The binder covers a mostly helical surface of a DUF721 domain-containing protein from Bacteroidales, running from a stretch rich in leucine to a patch of arginine and lysine.

The target sequence is: MKKKDAQPLSDLLSDFLESRDDIRRQLGERRVVKGWHELLGEGVSSYTRAIYFKHGVLYVQLASSVLRAELQMNKENLIKRLNEHAGVPLLRDIVLR

The starting design, a 63-residue minibinder with two helices, is: MSLRRLYRAAARVFIDYFRRLGFFDEDEEEDEDEEAEADRRLLRRFFRAFLRLLLRLRRRANQ

The two are predicted to dock like this:
């Protein structure tokens, strides 16, 4: 069995980050945005003109009305997958513009 | 532990943690990506807050 030095720095970091709701929320919001690009792929990313998260809602401006309609039809599944990617259920709705 | 050593150790641990979460990817420097810049700004704020915590703990240990 390894002799234990205190390994406190990495433990302190994770405790610090996970104990603060504001940090967890801000990280989760960034992960939702990253998930938009990762889950939907380059084709959809190339049509994304602006994307931001506010008050549980992801606002996405798309340069294609056909893509917008297609994503609107699959919105509920997309919300579920984005929350799974983020690791926290922050996303309540997506507004496609 | 000296302040320089603490900073270096904290930075290493911090970078490793967030690299595992998908930050600090070495993918592309082709564009000045606004989303990447926002990520860097946010993580810098978190690091400063973490460093302040470490300095408080170091000071208390010296008491």
């Amino acid at each position: 069995m390894k002799k234990k030095d205190a390994q406190p720095l990495s433990d302190l970091l994770s405790d610090f980050l996970e104990s603060r709701d504001d940090i967890r929320r801000q990280l989760g919001e960034r992960r939702v945005v990253k998930g938009w690009h990762e889950l939907l792929g380059e084709g959809v990313s190339s049509y994304t003109r602006a994307i931001y998260f506010k008050h549980g809602v992801l606002y996405v401006q798309l340069a294609s009305s056909v893509l917008r309609a297609e994503l609107q039809m699959n919105k509920e599944n997309l919300i579920k997958r984005l929350n799974e990617h983020a690791g926290v259920p922050l996303l309540r709705d997506i507004v496609l513009r | 532990m000296s302040l320089r050593r603490l900073y270096r150790a904290a930075a290493r641990v911090f970078i490793d943690y967030f690299r595992r979460l998908g930050f600090f990817d070495e993918d592309e420097e082709e564009d000045e990506d606004e989303e990447a810049e926002a990520d860097r700004r946010l993580l810098r704020r978190f690091f400063r807050a973490f460093l302040r915590l470490l300095l408080r703990l170091r000071r208390r240990a010296n008491q």

Every structure and outcome here is computed, and none has been checked at the bench. Mutations are always in the binder, and each mutant is compared with the best design so far, the baseline.

We begin with Phe18→Tyr + Phe23→Ile + Glu35→Pro + Phe50→Met. Binder Phe18 and Phe50 cover target leucines, while Phe23 and Glu35 meet target Arg30. Once these are introduced, predicted binding becomes far weaker. No reliable pose emerges; proline may disrupt the second helix, but the four effects cannot be separated.

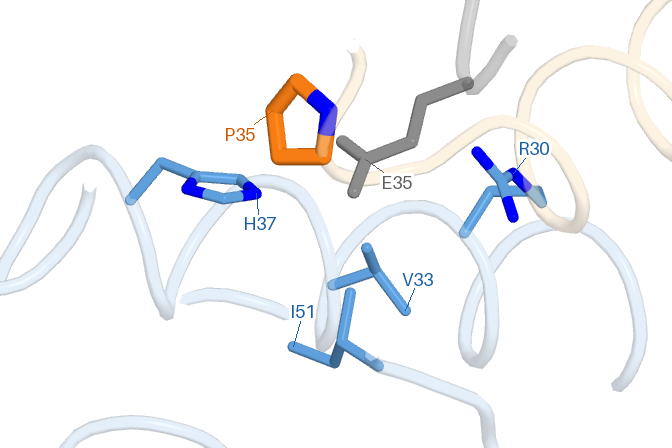
Glu35→Pro on the baseline pose, old side chain gray and new orange, with target Arg30, Val33, His37 and Ile51 in blue. In every panel, a dashed line is a polar contact in that particular model; the text counts only contacts that most of the models share.

Next is Leu21→Asp + Glu35→Tyr + Phe46→Tyr + Leu53→Ile, at positions touching target Arg31, His37, Ile23 and Phe16, respectively. Against the target, this mutant is predicted to perform worse than the baseline. Asp21 gains a salt bridge to target Arg31 and Tyr46 a hydrogen bond to target Gln26, perhaps too little to repay the hydrogen bonds lost with Glu35.

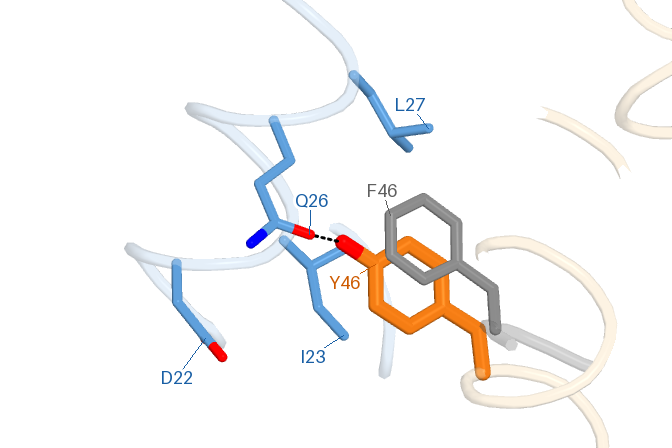
Phe46→Tyr beside target Asp22, Ile23, Gln26 and Leu27.

Phe46→Leu replaces a ring lying against target Ile23, Gln26 and Leu27. Computationally, this mutant binds more favorably and becomes the baseline. Leucine still meets target Ile23 and Leu27, while binder Leu42 now reaches Leu27 too and binder Glu35 pairs with target Arg30. A smaller aliphatic side chain probably lets the helix settle better.

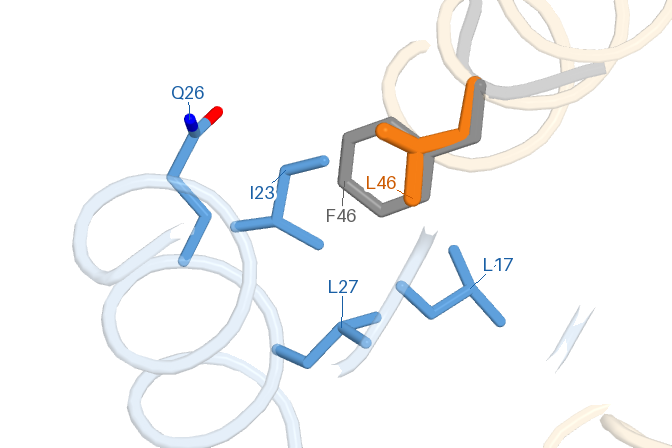
Phe46→Leu among target Leu17, Ile23, Gln26 and Leu27.

Arg12→Met + Phe18→His + Phe23→Tyr + Phe50→Asp alters one residue with no lasting contact and three interface rings, including Phe50 against target Leu12, Leu13 and Phe16. Predicted binding is sharply down, with no dependable placement. Burying aspartate in that greasy patch is a plausible cause.

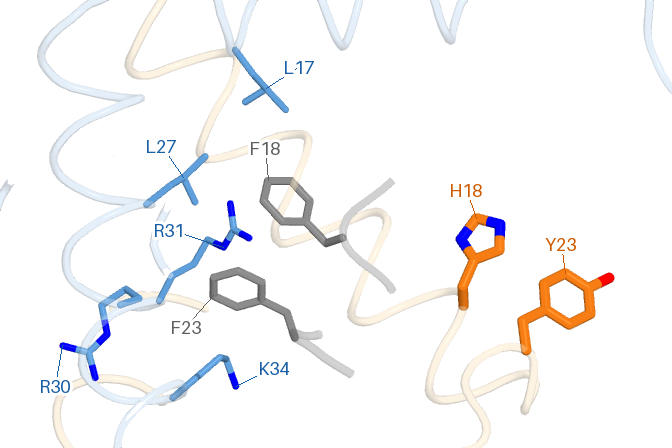
Phe23→Tyr + Phe18→His on the baseline pose, near target Leu17, Leu27, Arg30 and Lys34.

Phe23→Thr + Glu35→Ala + Leu46→Phe + Phe50→Val changes two residues at target Arg30 and two on the hydrophobic stretch. With these in place, the design is expected to bind far more weakly. Its pose is unresolved, possibly because three contact side chains shrink as the less favorable ring returns.

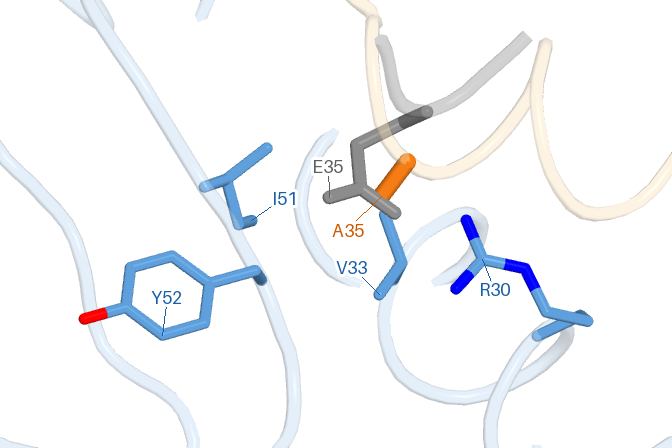
Glu35→Ala on the baseline pose, near target Arg30, Val33, Ile51 and Tyr52.

Ala9→Lys lengthens a residue that only grazes target Leu9. The mutant is predicted to perform on par with the baseline and is not kept. Lysine rests on that leucine, but binder Tyr17 loses a hydrogen bond to target Glu18, so the changes may cancel.

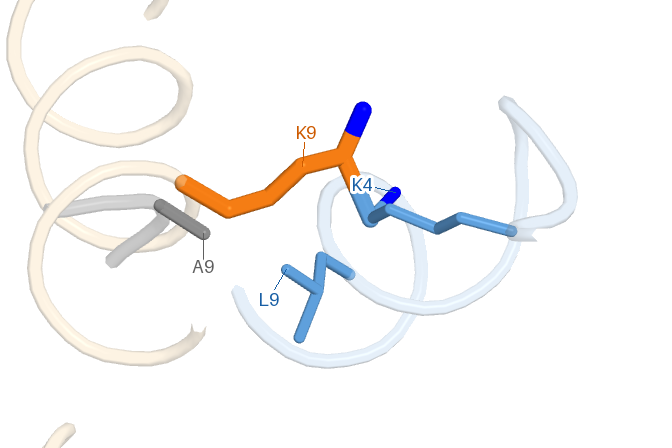
Ala9→Lys beside target Lys4 and Leu9.

Asp39→Glu extends an acid that bridges target Arg30 and Lys34. Computationally, the mutant binds less favorably than the baseline. Glutamate retains only the Lys34 salt bridge, suggesting that the extra methylene carries the charge past the spot where it can serve both partners.

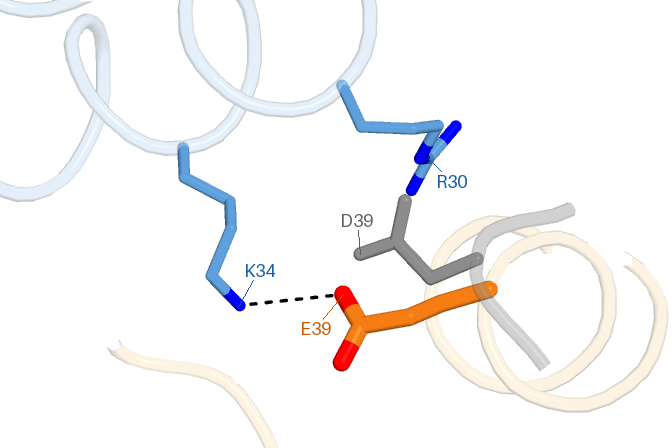
Asp39→Glu with target Arg30 and Lys34.

In Met1→Gln + Ala9→Tyr + Ala10→Leu + Ala49→Ile, the methionine has no stable partner, the first two alanines brush target Leu9, and the third meets target Phe16. Modelled binding drops steeply. Crowding is possible, but there is no trustworthy pose to show it.

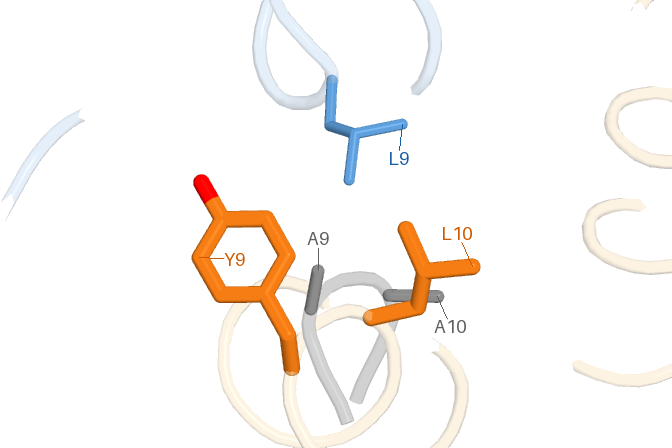
Ala9→Tyr + Ala10→Leu on the baseline pose, near target Leu9.

Now take Tyr17→Ala + Leu21→Gln + Ala38→Ile. The tyrosine spans target Leu13, Ser14, Leu17 and Glu18, while the other two skim target Arg31 and Arg30. Once these are introduced, predicted binding tightens, and all three carry forward. Gln21 hydrogen-bonds to target Arg31 and Ile38 leans on target Arg30, while binder Glu35 trades its Arg30 salt bridge for a hydrogen bond to target His37. These gains may outweigh the tyrosine's lost contacts, though no single mutation can be credited.

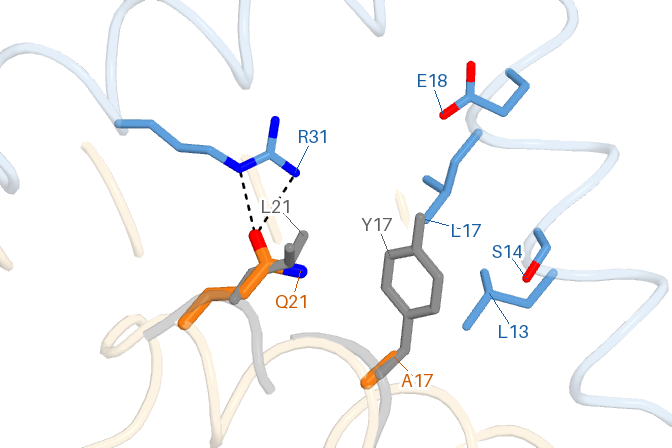
Tyr17→Ala + Leu21→Gln with target Leu13, Ser14, Leu17, Glu18 and Arg31.

Val13→Tyr + Ala49→Phe + Phe50→Met + Leu54→Phe reworks the face covering target Leu9, Leu12, Leu13 and Phe16. This mutant is predicted to fare far worse than the baseline and finds no convincing pose. Three new rings may be too bulky here, however well their hydrophobic character suits the surface.

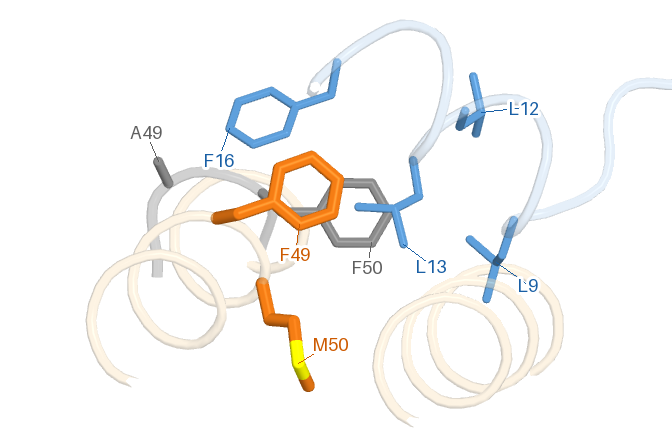
Ala49→Phe + Phe50→Met on the baseline pose, near target Leu9, Leu12, Leu13 and Phe16.

Ala9→Phe + Leu53→Arg + Leu57→Phe changes residues next to target Leu9, Phe16 and Leu12, respectively. Computationally, it binds much less favorably. The first two keep their partners, but Phe57 loses its hold and binder Glu35 leaves target His37. Those losses, and a charge placed against target Phe16, could all contribute.

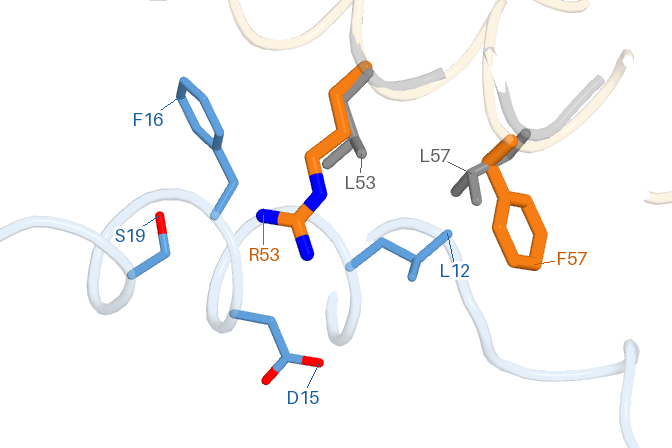
Leu53→Arg + Leu57→Phe near target Leu12, Asp15, Phe16 and Ser19.

Phe23→Leu swaps the ring in the binder's connecting loop, which lies on target Arg30, Arg31 and Lys34. Predicted binding is down. Leucine touches the same three residues, so the contacts do not explain the loss; perhaps a flat ring covers their long side chains better.

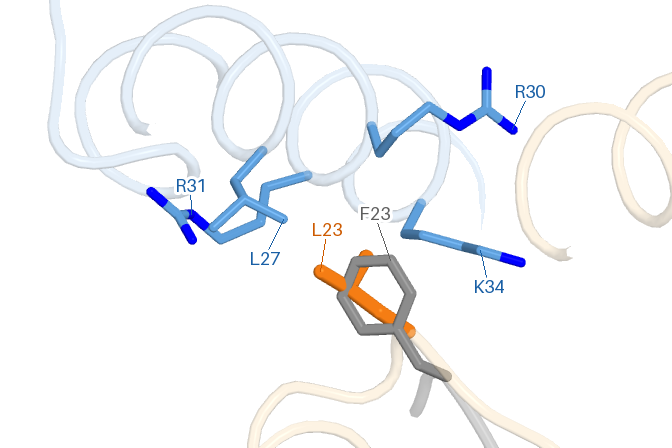
Phe23→Leu with target Leu27, Arg30, Arg31 and Lys34.

Glu35→Ala trims a side chain that touches target Val33 and Ile51 and hydrogen-bonds to target His37. With alanine there, the design is expected to be a weaker binder. Only the backbone hydrogen bond to target Arg30 survives, which implies that the side chain's reach matters.

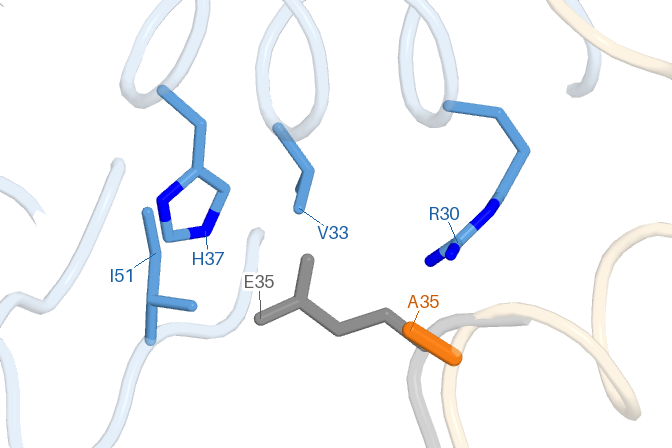
Glu35→Ala with target Arg30, Val33, His37 and Ile51.

Phe23→Gly + Asp39→Phe + Leu57→Tyr replaces two partners of target Arg30 and Lys34 and one of target Leu12. The mutant's predicted performance is far below the baseline's, and its placement is uncertain. Removing both ring and acid probably undoes the grip on the basic patch.

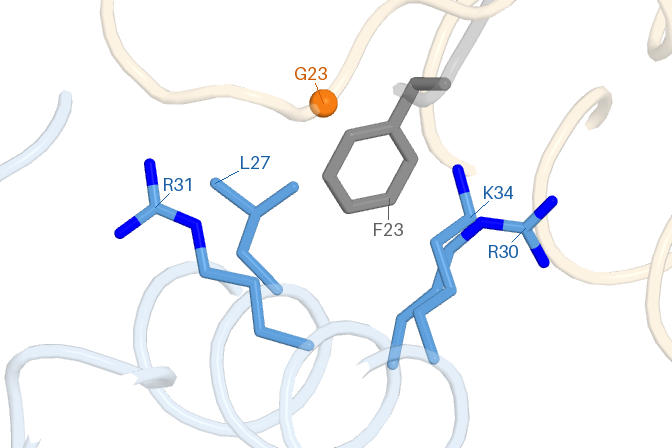
Phe23→Gly on the baseline pose, near target Leu27, Arg30, Arg31 and Lys34.

Glu35→Lys reverses the charge beside target Arg30, Val33, His37 and Ile51. Computationally, this binds far less favorably than the baseline. Lysine makes no persistent contact, and even the backbone hydrogen bond goes, presumably because the basic surface repels it.

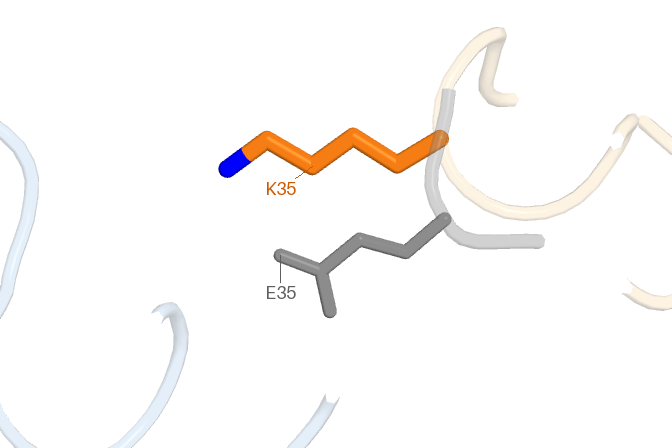
Glu35→Lys, with the baseline binder laid onto the mutant's pose and no target residue near enough to draw.

Arg45→Leu changes a residue that hydrogen-bonds to target Gln26. Modelled binding falls relative to the baseline. Leucine cannot make that bond and finds no replacement, and binder Glu35 shifts from target His37 to a salt bridge with Arg30; either change could account for the drop.

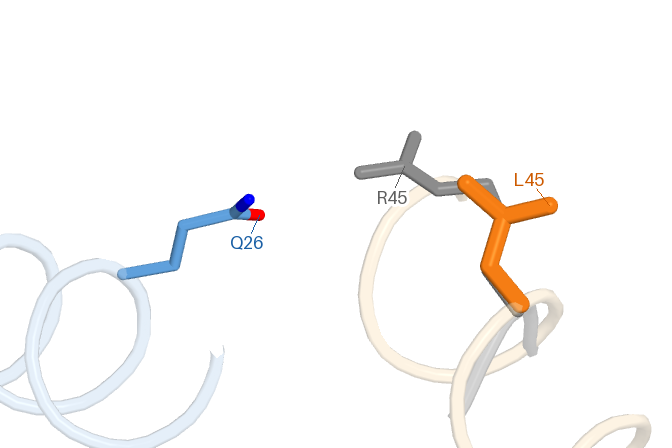
Arg45→Leu beside target Gln26.

Ala9→Leu + Glu35→Gln + Leu46→Ile + Ala49→Arg spans the interface, at positions adjoining target Leu9, His37, Ile23 and Phe16, respectively. Once these are introduced, the design is predicted to bind more tightly and becomes the baseline. Binder Leu9 spreads over target Met1, Asp5, Ala6 and Leu9. Gln35 hydrogen-bonds to target Arg30 and the Ile51 backbone, as suits an amide that can both donate and accept. Ile46 keeps its predecessor's partners, and Arg49 lies across target Phe16 and Ile23 to form a salt bridge with Asp22, despite target Arg20 nearby. Wider coverage and new polar pairs probably help, in unknown proportions.

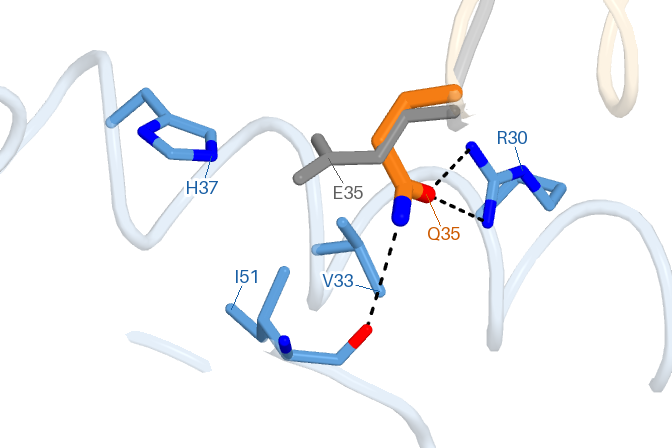
Glu35→Gln with target Arg30, Val33, His37 and Ile51.

Leu42→Lys + Arg49→Lys + Phe50→Lys puts lysines where the binder meets target Gln26, Asp22 and the cluster around Phe16. This mutant is predicted to do far worse than the baseline, with no credible pose. A buried charge at binder position 50 is the likeliest reason, though it is not isolated.

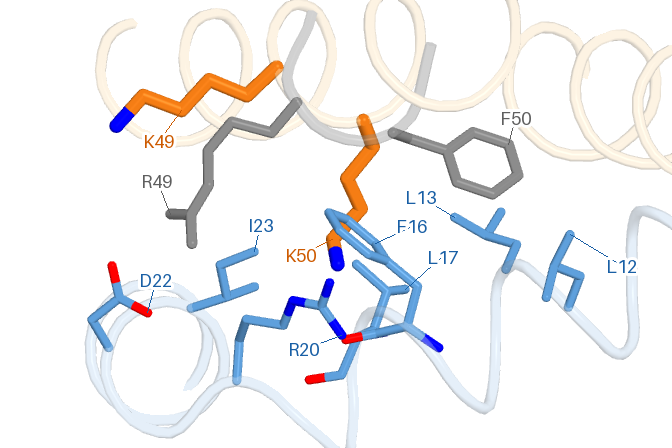
Phe50→Lys + Arg49→Lys on the baseline pose, near target Leu12, Leu13, Phe16, Arg20 and Asp22.

The best design overall carries Ala9→Leu + Tyr17→Ala + Leu21→Gln + Glu35→Gln + Ala38→Ile + Phe46→Ile + Ala49→Arg. Its interface is modelled with confidence, and its predicted binding is far better than the starting design's.

Its sequence is: MSLRRLYRLAARVFIDAFRRQGFFDEDEEEDEDEQAEIDRRLLRRIFRRFLRLLLRLRRRANQ

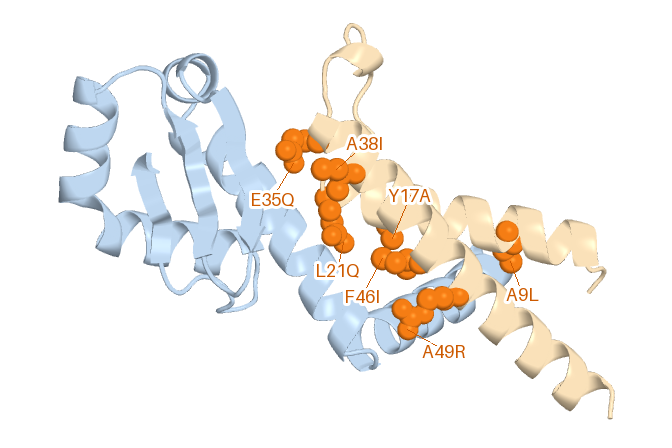
The final complex, target pale blue and binder pale orange, with side chains that differ from the start as orange spheres.

Along the target's hydrophobic stretch, the predictions favor a closely fitted nonpolar face, built from binder Leu9, Val13, Phe14, Phe18, Phe50, Leu53 and Leu54, with a medium aliphatic residue at position 46. At its edge, binder Arg49 can both pack and pair with target Asp22. They disfavor charges in the middle of this face or several added rings, and every mutant lacking Phe50 loses its pose, although always alongside other mutations.

At the basic patch around target Arg30, Arg31 and Lys34, the predictions favor phenylalanine over leucine at binder position 23, aspartate over glutamate at 39, and a hydrogen-bonding glutamate or glutamine at 35, with Gln21 and Ile38 as plausible support. They argue against shrinking the loop's ring, lengthening the bridging acid, and trimming position 35 or, above all, making it positive.